# Design review: a nanobody against a CGNR zinc finger protein

The target is a zinc finger CGNR domain-containing protein from Paenibacillaceae; the sequence used may be one domain of it. The binder is a nanobody of 114 residues. Numbers run sequentially along each chain, so they do not follow an antibody numbering scheme.

Target sequence: MDKSPSRNVLGGALWINLANTVRMREHRVTDMLEEPGYLDEWLHDNELHGLNNTAGAASAARRQDLLPELLRLRGVCRLVLEDLDHGGALSDEAFAAMEAEASRLDVALRAERDAQGLPHLITYGQTAVQGVLYPIVRSLFETLASVSSDRIRICEHDDCILHFVDTSKSGKRRWCSMDTCGNRHKAAEFYAKKKQRGH

Starting nanobody sequence: QVQLVETGGGLVQPGGSLRLSCTASGFTGRFFLMTWYRQAPGKQRELVAVIVGSNGKTNYTDSVRGRFTISRDNTKNMVYLQMNSLKPEDTAVYYCNVDATSSWGQGTQVTVSS

Structure prediction before any mutation:
């Protein structure tokens, strides 16, 4: 059947998708990165899995090396979201944290050919860990450079704590997903009106 | 490991008020999510309130909406729960949590009885 986009990718930027790994689940605030198997699911959904895409043993090694780095970077991402939520502007503390993350990156350039044989210059992390961190850190800087802070929002559904970037033409997106939180709001409005009219 | 200390509980009459405080230590960052849970005797721990980010988005379980207010001190790692119009059903041990940590404090007992 048709499926809604994974909740792992609703943020509209990798750094927000990382921040969203703490979420409401079954009436509890849950750190999804601590759930068994979730890291691999998150990497897959965000198209970050391809650098060392081998069976289970590689996944276990990836978790031991990568998870502490992702948790640290998530802390920076959430610090940025707090600044934007508070005053719409990046604090000196948040910028210093972003700069520290950028200074830890160890990346290089590589020429590759696509399926048509055309050359592409790509940036790659010199380790598997760096290959995951670099695109996330890049997305953080790119979003802040190109998107007005009033378009980085928290979902308006009462039971949701996800953030997202509103890239719509209208600039009036209210929910992390119409297919989930948006439809629940519309259903609640429909039943509220029906209840009033039904007596 | 994050260490959580809840304070402010006590014995009050129905209709009374209490203000709970939570101090978090053993963590060097700022917390993004702060929550209050409660556990009545013989029941599972239930979410009471959550506050997200410095702009103060909050949500409450239905039984406390309009009576309880969660807030945080943006300059400290502290979270508060103002409880007004207390009812006997609010009797429970109250726990705070930050960023969905698996660590819990001892909680603070709130007892509402005449």
């Amino acid at each position: 059947m048709d499926k809604s986009p994974s909740r792992n990718v609703l943020g509209g930027a990798l750094w927000i998708n990382l921040a969203n790994t703490v979420r409401m689940r079954e009436h509890r605030v849950t750190d999804m990165l601590e759930e068994p198997g979730y890291l691999d699911e998150w990497l897959h959904d965000n198209e970050l899995h391809g650098l060392n895409n081998t069976a289970g043993a590689a996944s276990a090694a990836r978790r031991q090396d990568l998870l502490p780095e992702l948790l640290r970077l998530r802390g920076v991402c959430r610090l940025v979201l707090e600044d934007l939520d508070h005053g719409g502007a990046l604090s000196d503390e948040a910028f210093a944290a972003m700069e520290a993350e950028a200074s830890r990156l160890d990346v290089a350039l590589r020429a590759e050919r696509d399926a048509q044989g055309l050359p592409h210059l790509i940036t790659y992390g010199q380790t598997a860990v760096q290959g995951v961190l670099y695109p996330i850190v890049r997305s953080l800087f790119e979003t802040l450079a190109s998107v007005s802070s009033d378009r980085i929002r928290i979902c308006e559904h009462d039971d949701c704590i996800l953030h997202f970037v509103d890239t719509s033409k209208s600039g009036k997106r209210r929910w992390c997903s119409m297919d989930t939180c948006g439809n629940r709001h519309k259903a609640a409005e429909f039943y509220a009106k029906k209840k009033q009219r039904g007596h | 490991q994050v260490q959580l200390v809840e304070t402010g509980g006590g014995l009050v009459q129905p209709g009374g008020s209490l203000r709970l405080s939570c101090t978090a230590s053993g963590f060097t960052g700022r917390f993004f999510l702060m929550t209050w849970y409660r556990q009545a005797p013989g029941k599972q721990r239930e979410l009471v309130a959550v506050i997200v980010g410095s702009n103060g988005k909050t949500n409450y379980t239905d039984s406390v909406r309009g009576r309880f207010t969660i807030s945080r001190d943006n300059t400290k790692n502290m979270v508060y729960l103002q409880m007004n119009s207390l009812k006997p059903e609010d009797t429970a041990v109250y726990y705070c949590n930050v960023d969905a940590t698996s660590s819990w404090g001892q909680g603070t007992q709130v007892t509402v009885s005449s």

All structures and binding effects here are computed, not measured, and may be wrong.

## The site and the starting interface

The site on the target combines three surfaces. Helices supply R78, hydrophobic residues such as V76 and L79, and an acidic group: E82, D83 and E93. Strands supply V22, M24 and V29. A loop running from C155 to I161 offers exposed backbone and two acids, D158 and D159.

In the starting model, CDR1 of the nanobody places R30 among the target's acids, F32 against R78 and H163, and L33 against V22 and I161. In CDR2, V52 touches I154 and I161, while K57 and N59 hydrogen-bond to the C155 to I161 loop. In CDR3, D99 pairs with R78 and A100 rests on V29. This design is the first reference, and each mutant is compared with the reference of the moment.

## D to G at position 99

This mutant is expected to be a much weaker binder. In the reference, D99 in CDR3 contacts the target's R78 and forms a salt bridge with it. Glycine has no side chain to do either, and losing that charge pair probably explains the drop. The mutant's own placement is not modelled reliably, so its contacts cannot be read. The reference is unchanged.

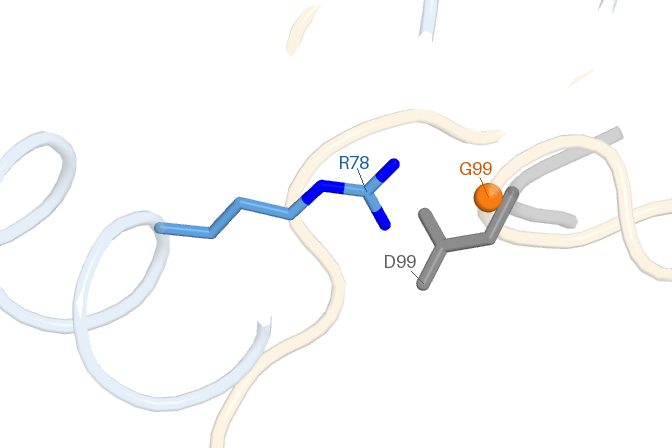
D99G in CDR3, with target residue R78; the old side chain is gray, the new one orange and the target blue. Each close-up shows one of several predicted models, with close polar atoms joined by dashes; some don't hold up in repeat predictions, and the text doesn't count them.

## N to D at position 59

The mutation is predicted to be strongly deleterious. N59, in CDR2, uses its side chain to hydrogen-bond to the backbone of the target's D158 and also to D159. Aspartate is almost the same size but negatively charged, and repulsion from these two acids is the likely problem. The model offers no dependable pose to confirm it. The reference stays.

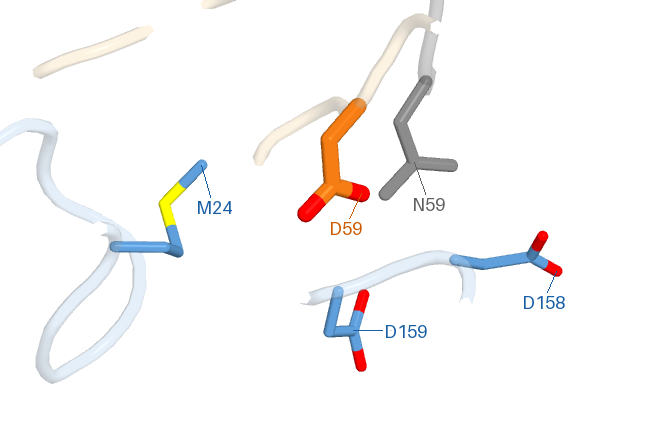
N59D in CDR2, with target residues M24, D158 and D159.

## V to S at position 50

With serine here, the nanobody is expected to be a far weaker binder. V50 sits in CDR2 and only grazes the target's V29, so the lost contact looks too small to account for the result. Serine is smaller and polar, which may suit this mostly hydrophobic neighborhood poorly, but without a trustworthy mutant pose that remains a guess. The reference is kept.

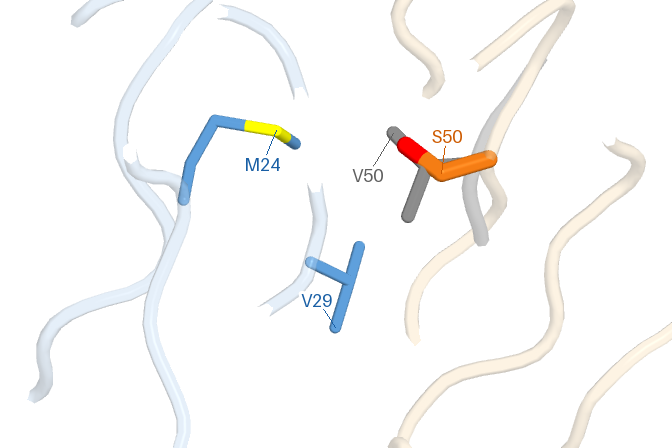
V50S in CDR2, with target residues M24 and V29.

## A to L at position 100

Leucine is predicted to be strongly deleterious at this CDR3 position. In the reference, the small A100 lies against the target's V29. Leucine is also hydrophobic, so polarity is not the issue; its extra bulk may not fit. The mutant's position is too uncertain to show where a clash would fall. The reference does not change.

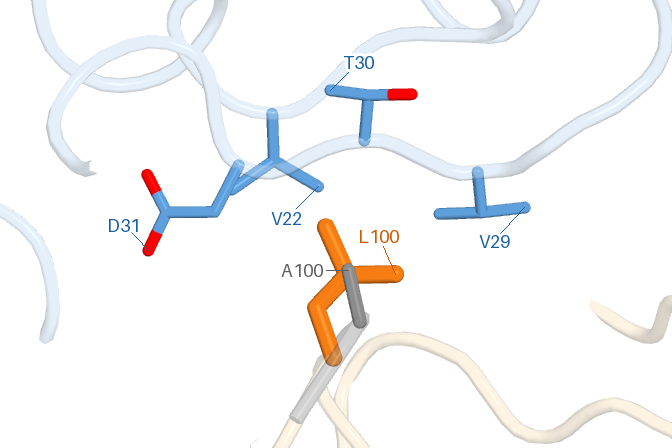
A100L in CDR3, with target residues V22, V29, T30 and D31.

## A to G at position 100

This mutant, too, is expected to bind much more weakly than the reference. Glycine removes the one methyl group that A100 sets against the target's V29. That is a small loss of contact for a large predicted penalty; glycine's added backbone flexibility may contribute. No reliable pose is available to test the idea, and the reference carries on.

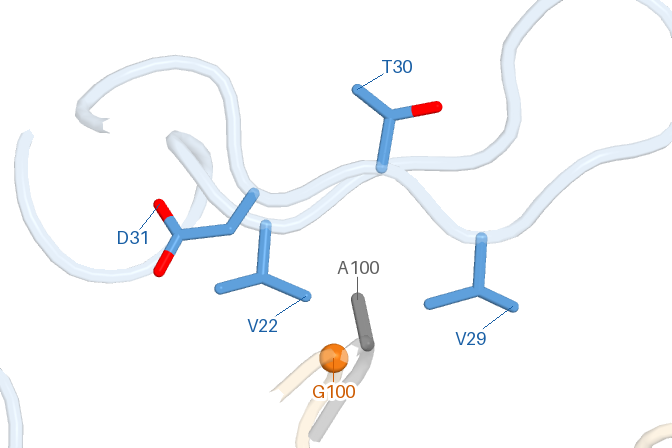
A100G in CDR3, with target residues V22, V29, T30 and D31.

## D to R at position 99

The mutation is predicted to be strongly deleterious. It reverses the charge of D99, the CDR3 residue that forms a salt bridge with the target's R78. Two positive side chains would now face each other, so repulsion probably replaces attraction. The mutant's contacts cannot be modelled with any certainty. The reference remains in place.

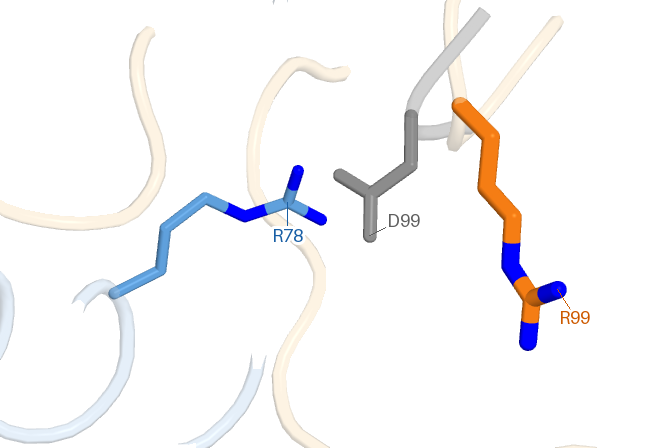
D99R in CDR3, laid onto the earlier design's pose, with target residue R78.

## A to W at position 100

Tryptophan makes the nanobody a much weaker expected binder. It replaces A100, the small CDR3 residue against the target's V29, with the largest of the natural side chains. Crowding is the simplest explanation, though the mutant's pose is not dependable enough to show it. The reference is retained.

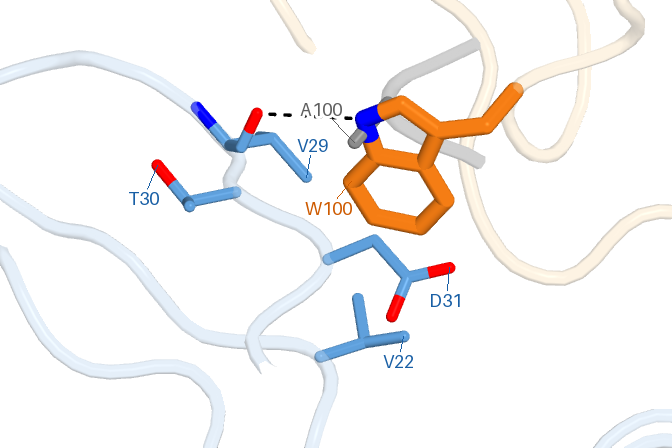
A100W in CDR3, with target residues V22, V29, T30 and D31.

## F to N at position 32

This CDR1 mutation is predicted to be strongly deleterious. F32 lays its aromatic ring against the target's R78 and H163. Asparagine is smaller and polar and has no ring, so it probably cannot replace that broad contact. Its actual placement is unresolved in the model. The reference still stands.

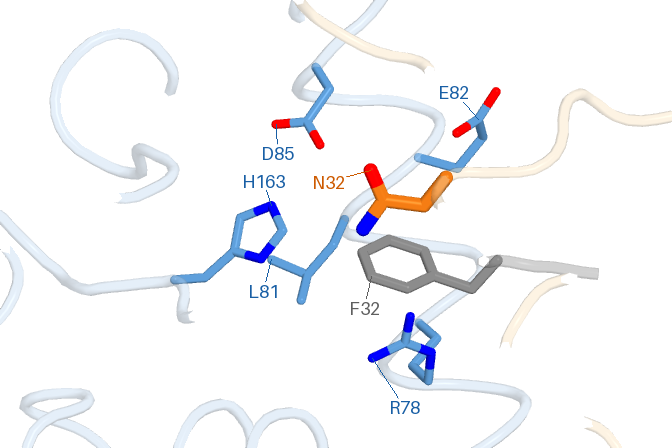
F32N in CDR1, with target residues R78, L81, E82, D85 and H163.

## V to D at position 52

The mutant is expected to be a far weaker binder. V52, in CDR2, makes hydrophobic contact with the target's I154 and I161. Aspartate would bring a negative charge to these two greasy side chains, a poor match that likely underlies the result. What the mutant does instead cannot be read from its uncertain pose. The reference is not replaced.

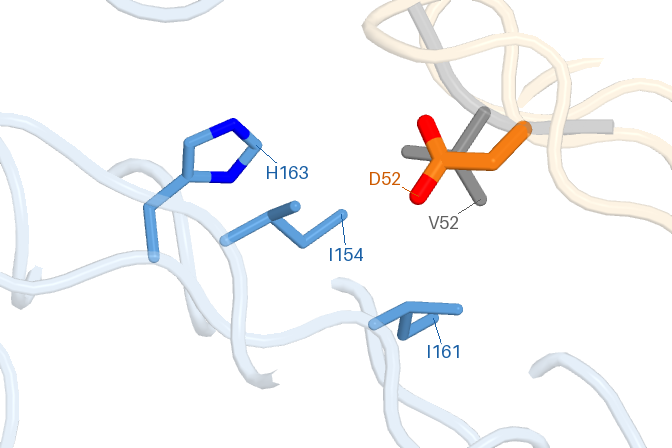
V52D in CDR2, with target residues I154, I161 and H163.

## D to Q at position 99

Glutamine at this CDR3 position is predicted to be deleterious, a plain loss, though a smaller one than with glycine or arginine. It is polar but uncharged, so it cannot keep the salt bridge that D99 forms with the target's R78. That fits the other two results here: each substitution removes the negative charge. The mutant's pose is again unreliable, and the reference holds.

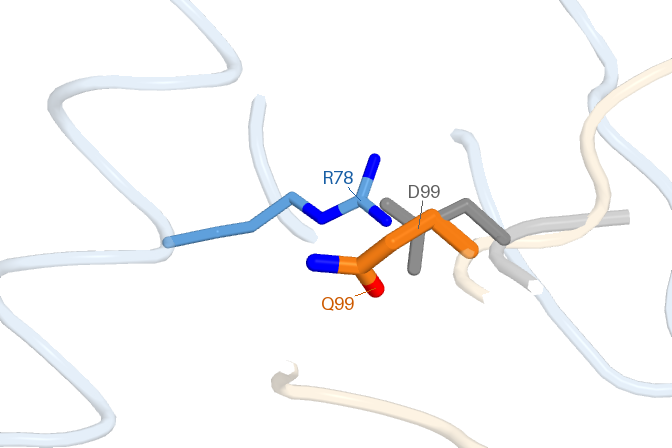
D99Q in CDR3, with target residue R78.

## F to Q at position 32

The mutant is expected to bind much more weakly. Glutamine is longer than asparagine, but it is still polar and still lacks the ring that F32 sets against the target's R78 and H163. The extra length does not rescue the prediction, which suggests that aromatic, hydrophobic character matters in this part of CDR1. No firm contacts can be assigned to the mutant. The reference stays the same.

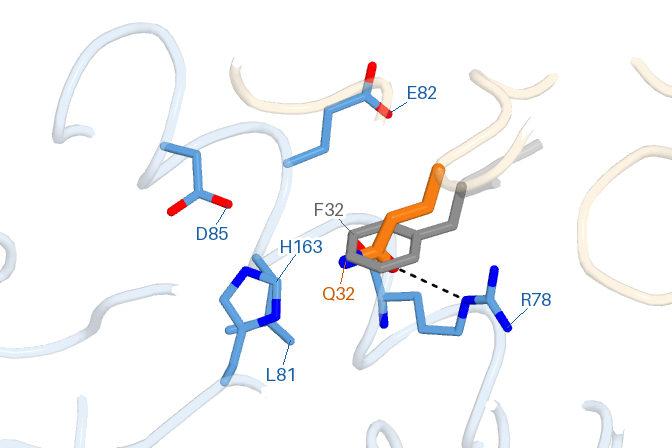
F32Q in CDR1, with target residues R78, L81, E82, D85 and H163.

## V to I at position 50

This mutation is predicted to be neutral. V50 in CDR2 only grazes the target's V29, whereas I50 settles against I161. The slightly larger side chain gains a contact, but with no expected benefit in binding. Set beside the serine result, it suggests that the position tolerates a hydrophobic residue better than a small polar one. The mutation is not carried forward.

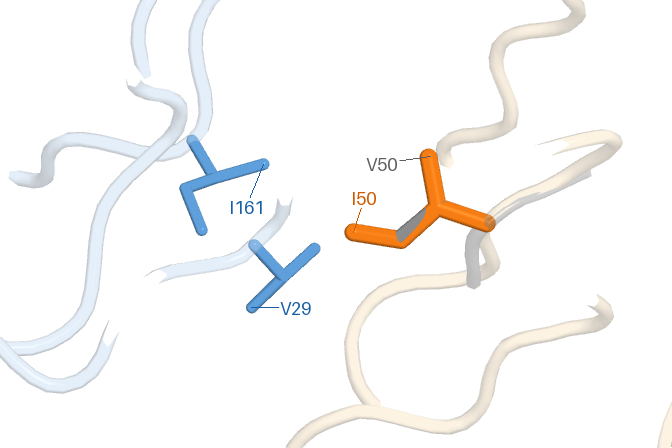
V50I in CDR2, with target residues V29 and I161.

## K to R at position 57

Arginine here is predicted to be strongly deleterious, even though it keeps the positive charge. The side chain of K57, in CDR2, hydrogen-bonds to the target's backbone at C155, H157 and C160, and also touches I154. Arginine is bulkier and differently shaped, so it may not fit among those partners. Charge alone is evidently not enough in the model, which gives no reliable pose for the mutant. The reference is unaltered.

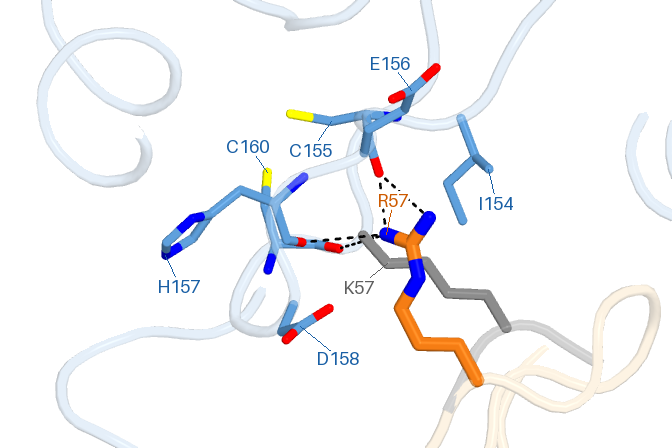
K57R in CDR2, with target residues I154, C155, E156, H157, D158 and C160.

## G to Y at position 29

The mutant is expected to be a stronger binder. G29, in CDR1, has no steady contact with the target. Y29 reaches the helical surface and lies against G75, V76, L79 and A97. These are small or hydrophobic residues, and a large aromatic side chain probably gains by covering them. G29Y is carried forward, and the design containing it becomes the reference.

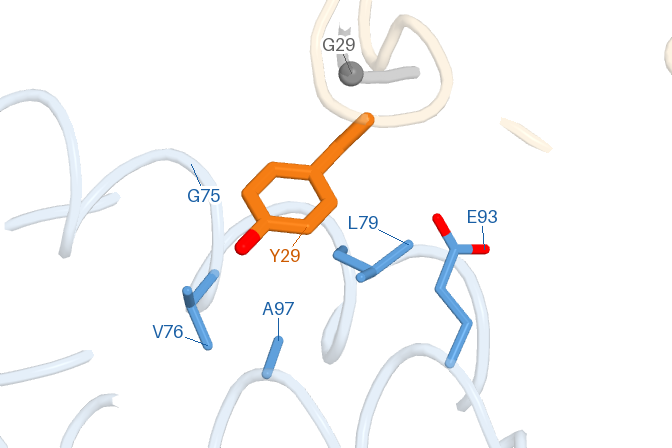
G29Y in CDR1, with target residues G75, V76, L79, E93 and A97.

## S to T at position 54

Against the new reference, this CDR2 mutation is predicted to be deleterious. S54 touches both E82 and H86 of the target; T54 keeps H86 but loses E82. Threonine's extra methyl group may disturb the fit beside the acid. The reference keeps its serine.

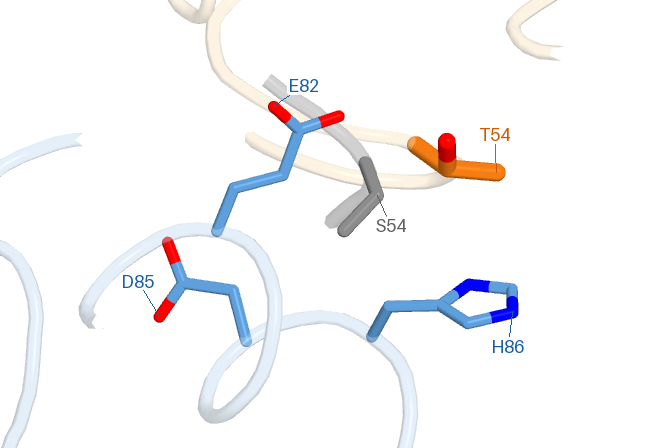
S54T in CDR2, with target residues E82, D85 and H86.

## G to Q at position 53

This mutant is expected to be a much weaker binder. At position 53 in CDR2 little changes, since both G53 and Q53 only skim the target's E82. The differences lie nearby. S54 gains a hydrogen bond and contact with D85 but loses H86, N55 loses D85, and F32 loses L81. This exchange does not clearly explain so large a drop. The reference keeps its glycine.

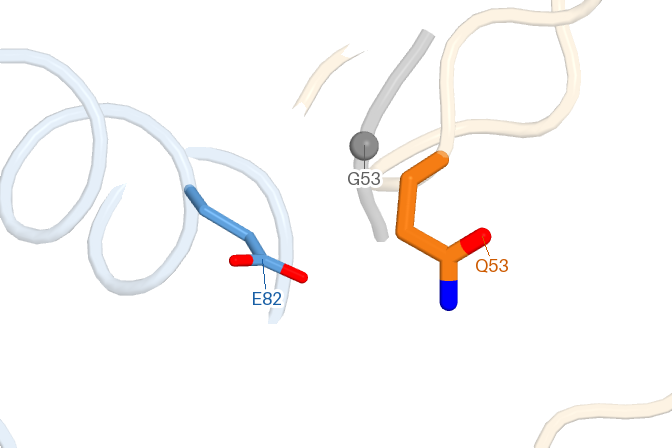
G53Q in CDR2, with target residue E82.

## L to I at position 33

The mutation is predicted to be beneficial. In CDR1, L33 touches the target's V22 and I161; I33 keeps V22 and exchanges I161 for V29. Nearby, Y37 gains contact with R28 and the side chain of N55 hydrogen-bonds to the backbone of D85, while S54 loses E82. Isoleucine's different shape, at equal size and similar hydrophobicity, may suit the strand better. The reference now carries L33I together with G29Y.

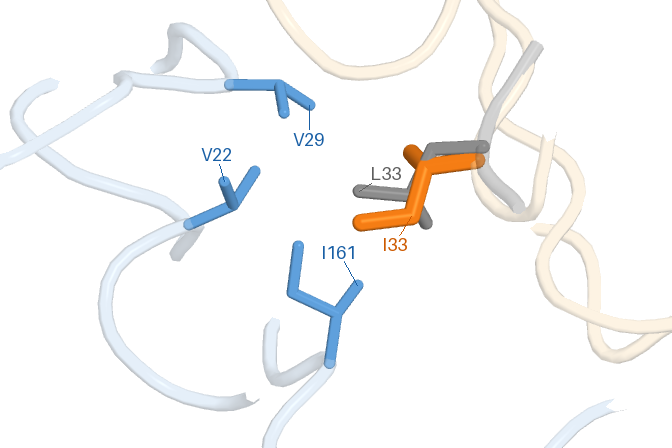
L33I in CDR1, with target residues V22, V29 and I161.

## F to P at position 31

The mutant is expected to be a stronger binder than the reference. F31, in CDR1, only brushes the target's E82, and P31 has no steady contact at all, so little is given up directly. Its neighbor R30 gains contact with the target's L79. In exchange, S54 loses H86 and the nanobody's own R72 loses a salt bridge with the target's E82. These contacts do not account for the gain; proline's rigidity may help hold the loop, but that is speculative. F31P is carried forward.

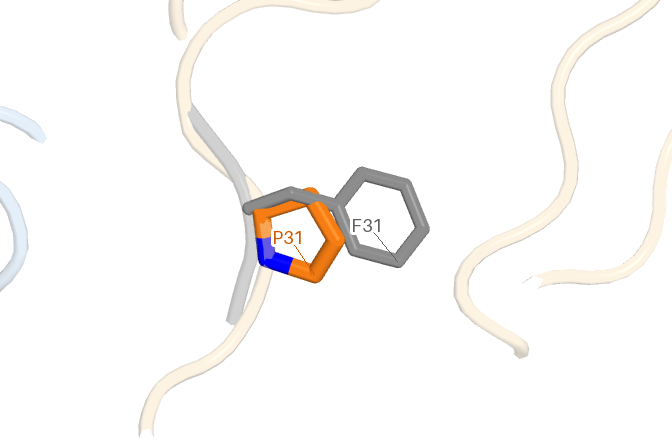
F31P in CDR1, where no target residue is close enough to be drawn.

## The final design

The best design overall combines G29Y, L33I and F31P, and it is predicted to be a far stronger binder than the starting nanobody. Its modelled interface is well defined. Y29 covers G75, V76, L79 and A97, R30 forms salt bridges with D83 and E93, and D99 keeps its pairing with R78.

Final nanobody sequence: QVQLVETGGGLVQPGGSLRLSCTASGFTYRPFIMTWYRQAPGKQRELVAVIVGSNGKTNYTDSVRGRFTISRDNTKNMVYLQMNSLKPEDTAVYYCNVDATSSWGQGTQVTVSS

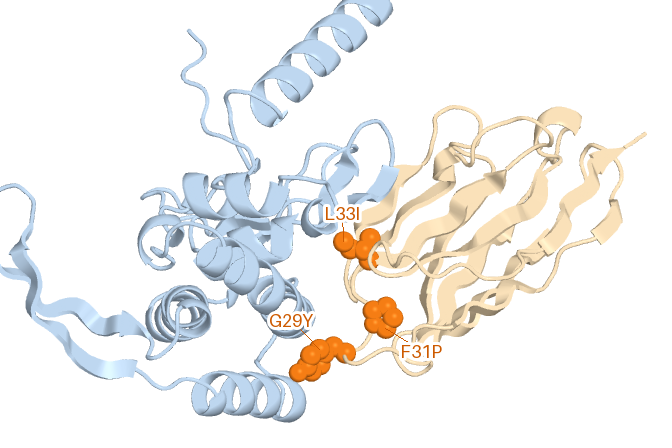
The whole final complex, with the target in pale blue, the nanobody in pale orange and the side chains that differ from the start as orange spheres.

## What this target wants from a binder

The predictions favor matching each patch of the site with its own chemistry. Opposite the target's R78, they favor a negative charge: D99 outperforms glycine, glutamine and arginine. Beside the target's D158 and D159, they favor the neutral N59 over an acid. At the C155 to C160 backbone, they favor lysine at position 57, and arginine is no substitute despite its charge.

Hydrophobic surfaces call for hydrophobic side chains. An aromatic residue at 32 is favored over asparagine or glutamine, and valine at 52 over aspartate. Isoleucine is preferred to leucine at 33, and tyrosine at 29 makes use of a helical patch that glycine leaves uncovered. Position 50 accepts valine or isoleucine but not serine.

Size matters where space seems limited. Alanine at 100 is favored over glycine, leucine and tryptophan, and the original serine at 54 and glycine at 53 over the single replacement tried at each. Proline is favored over phenylalanine at 31, for reasons the contacts leave open. R30 sits well among the target's acids in the model, but no mutation tests it, so its importance is inferred from contacts alone.

The main things to avoid are acids near D158 and D159 or against I154 and I161, loss of the negative charge facing R78, and polar replacements for F32.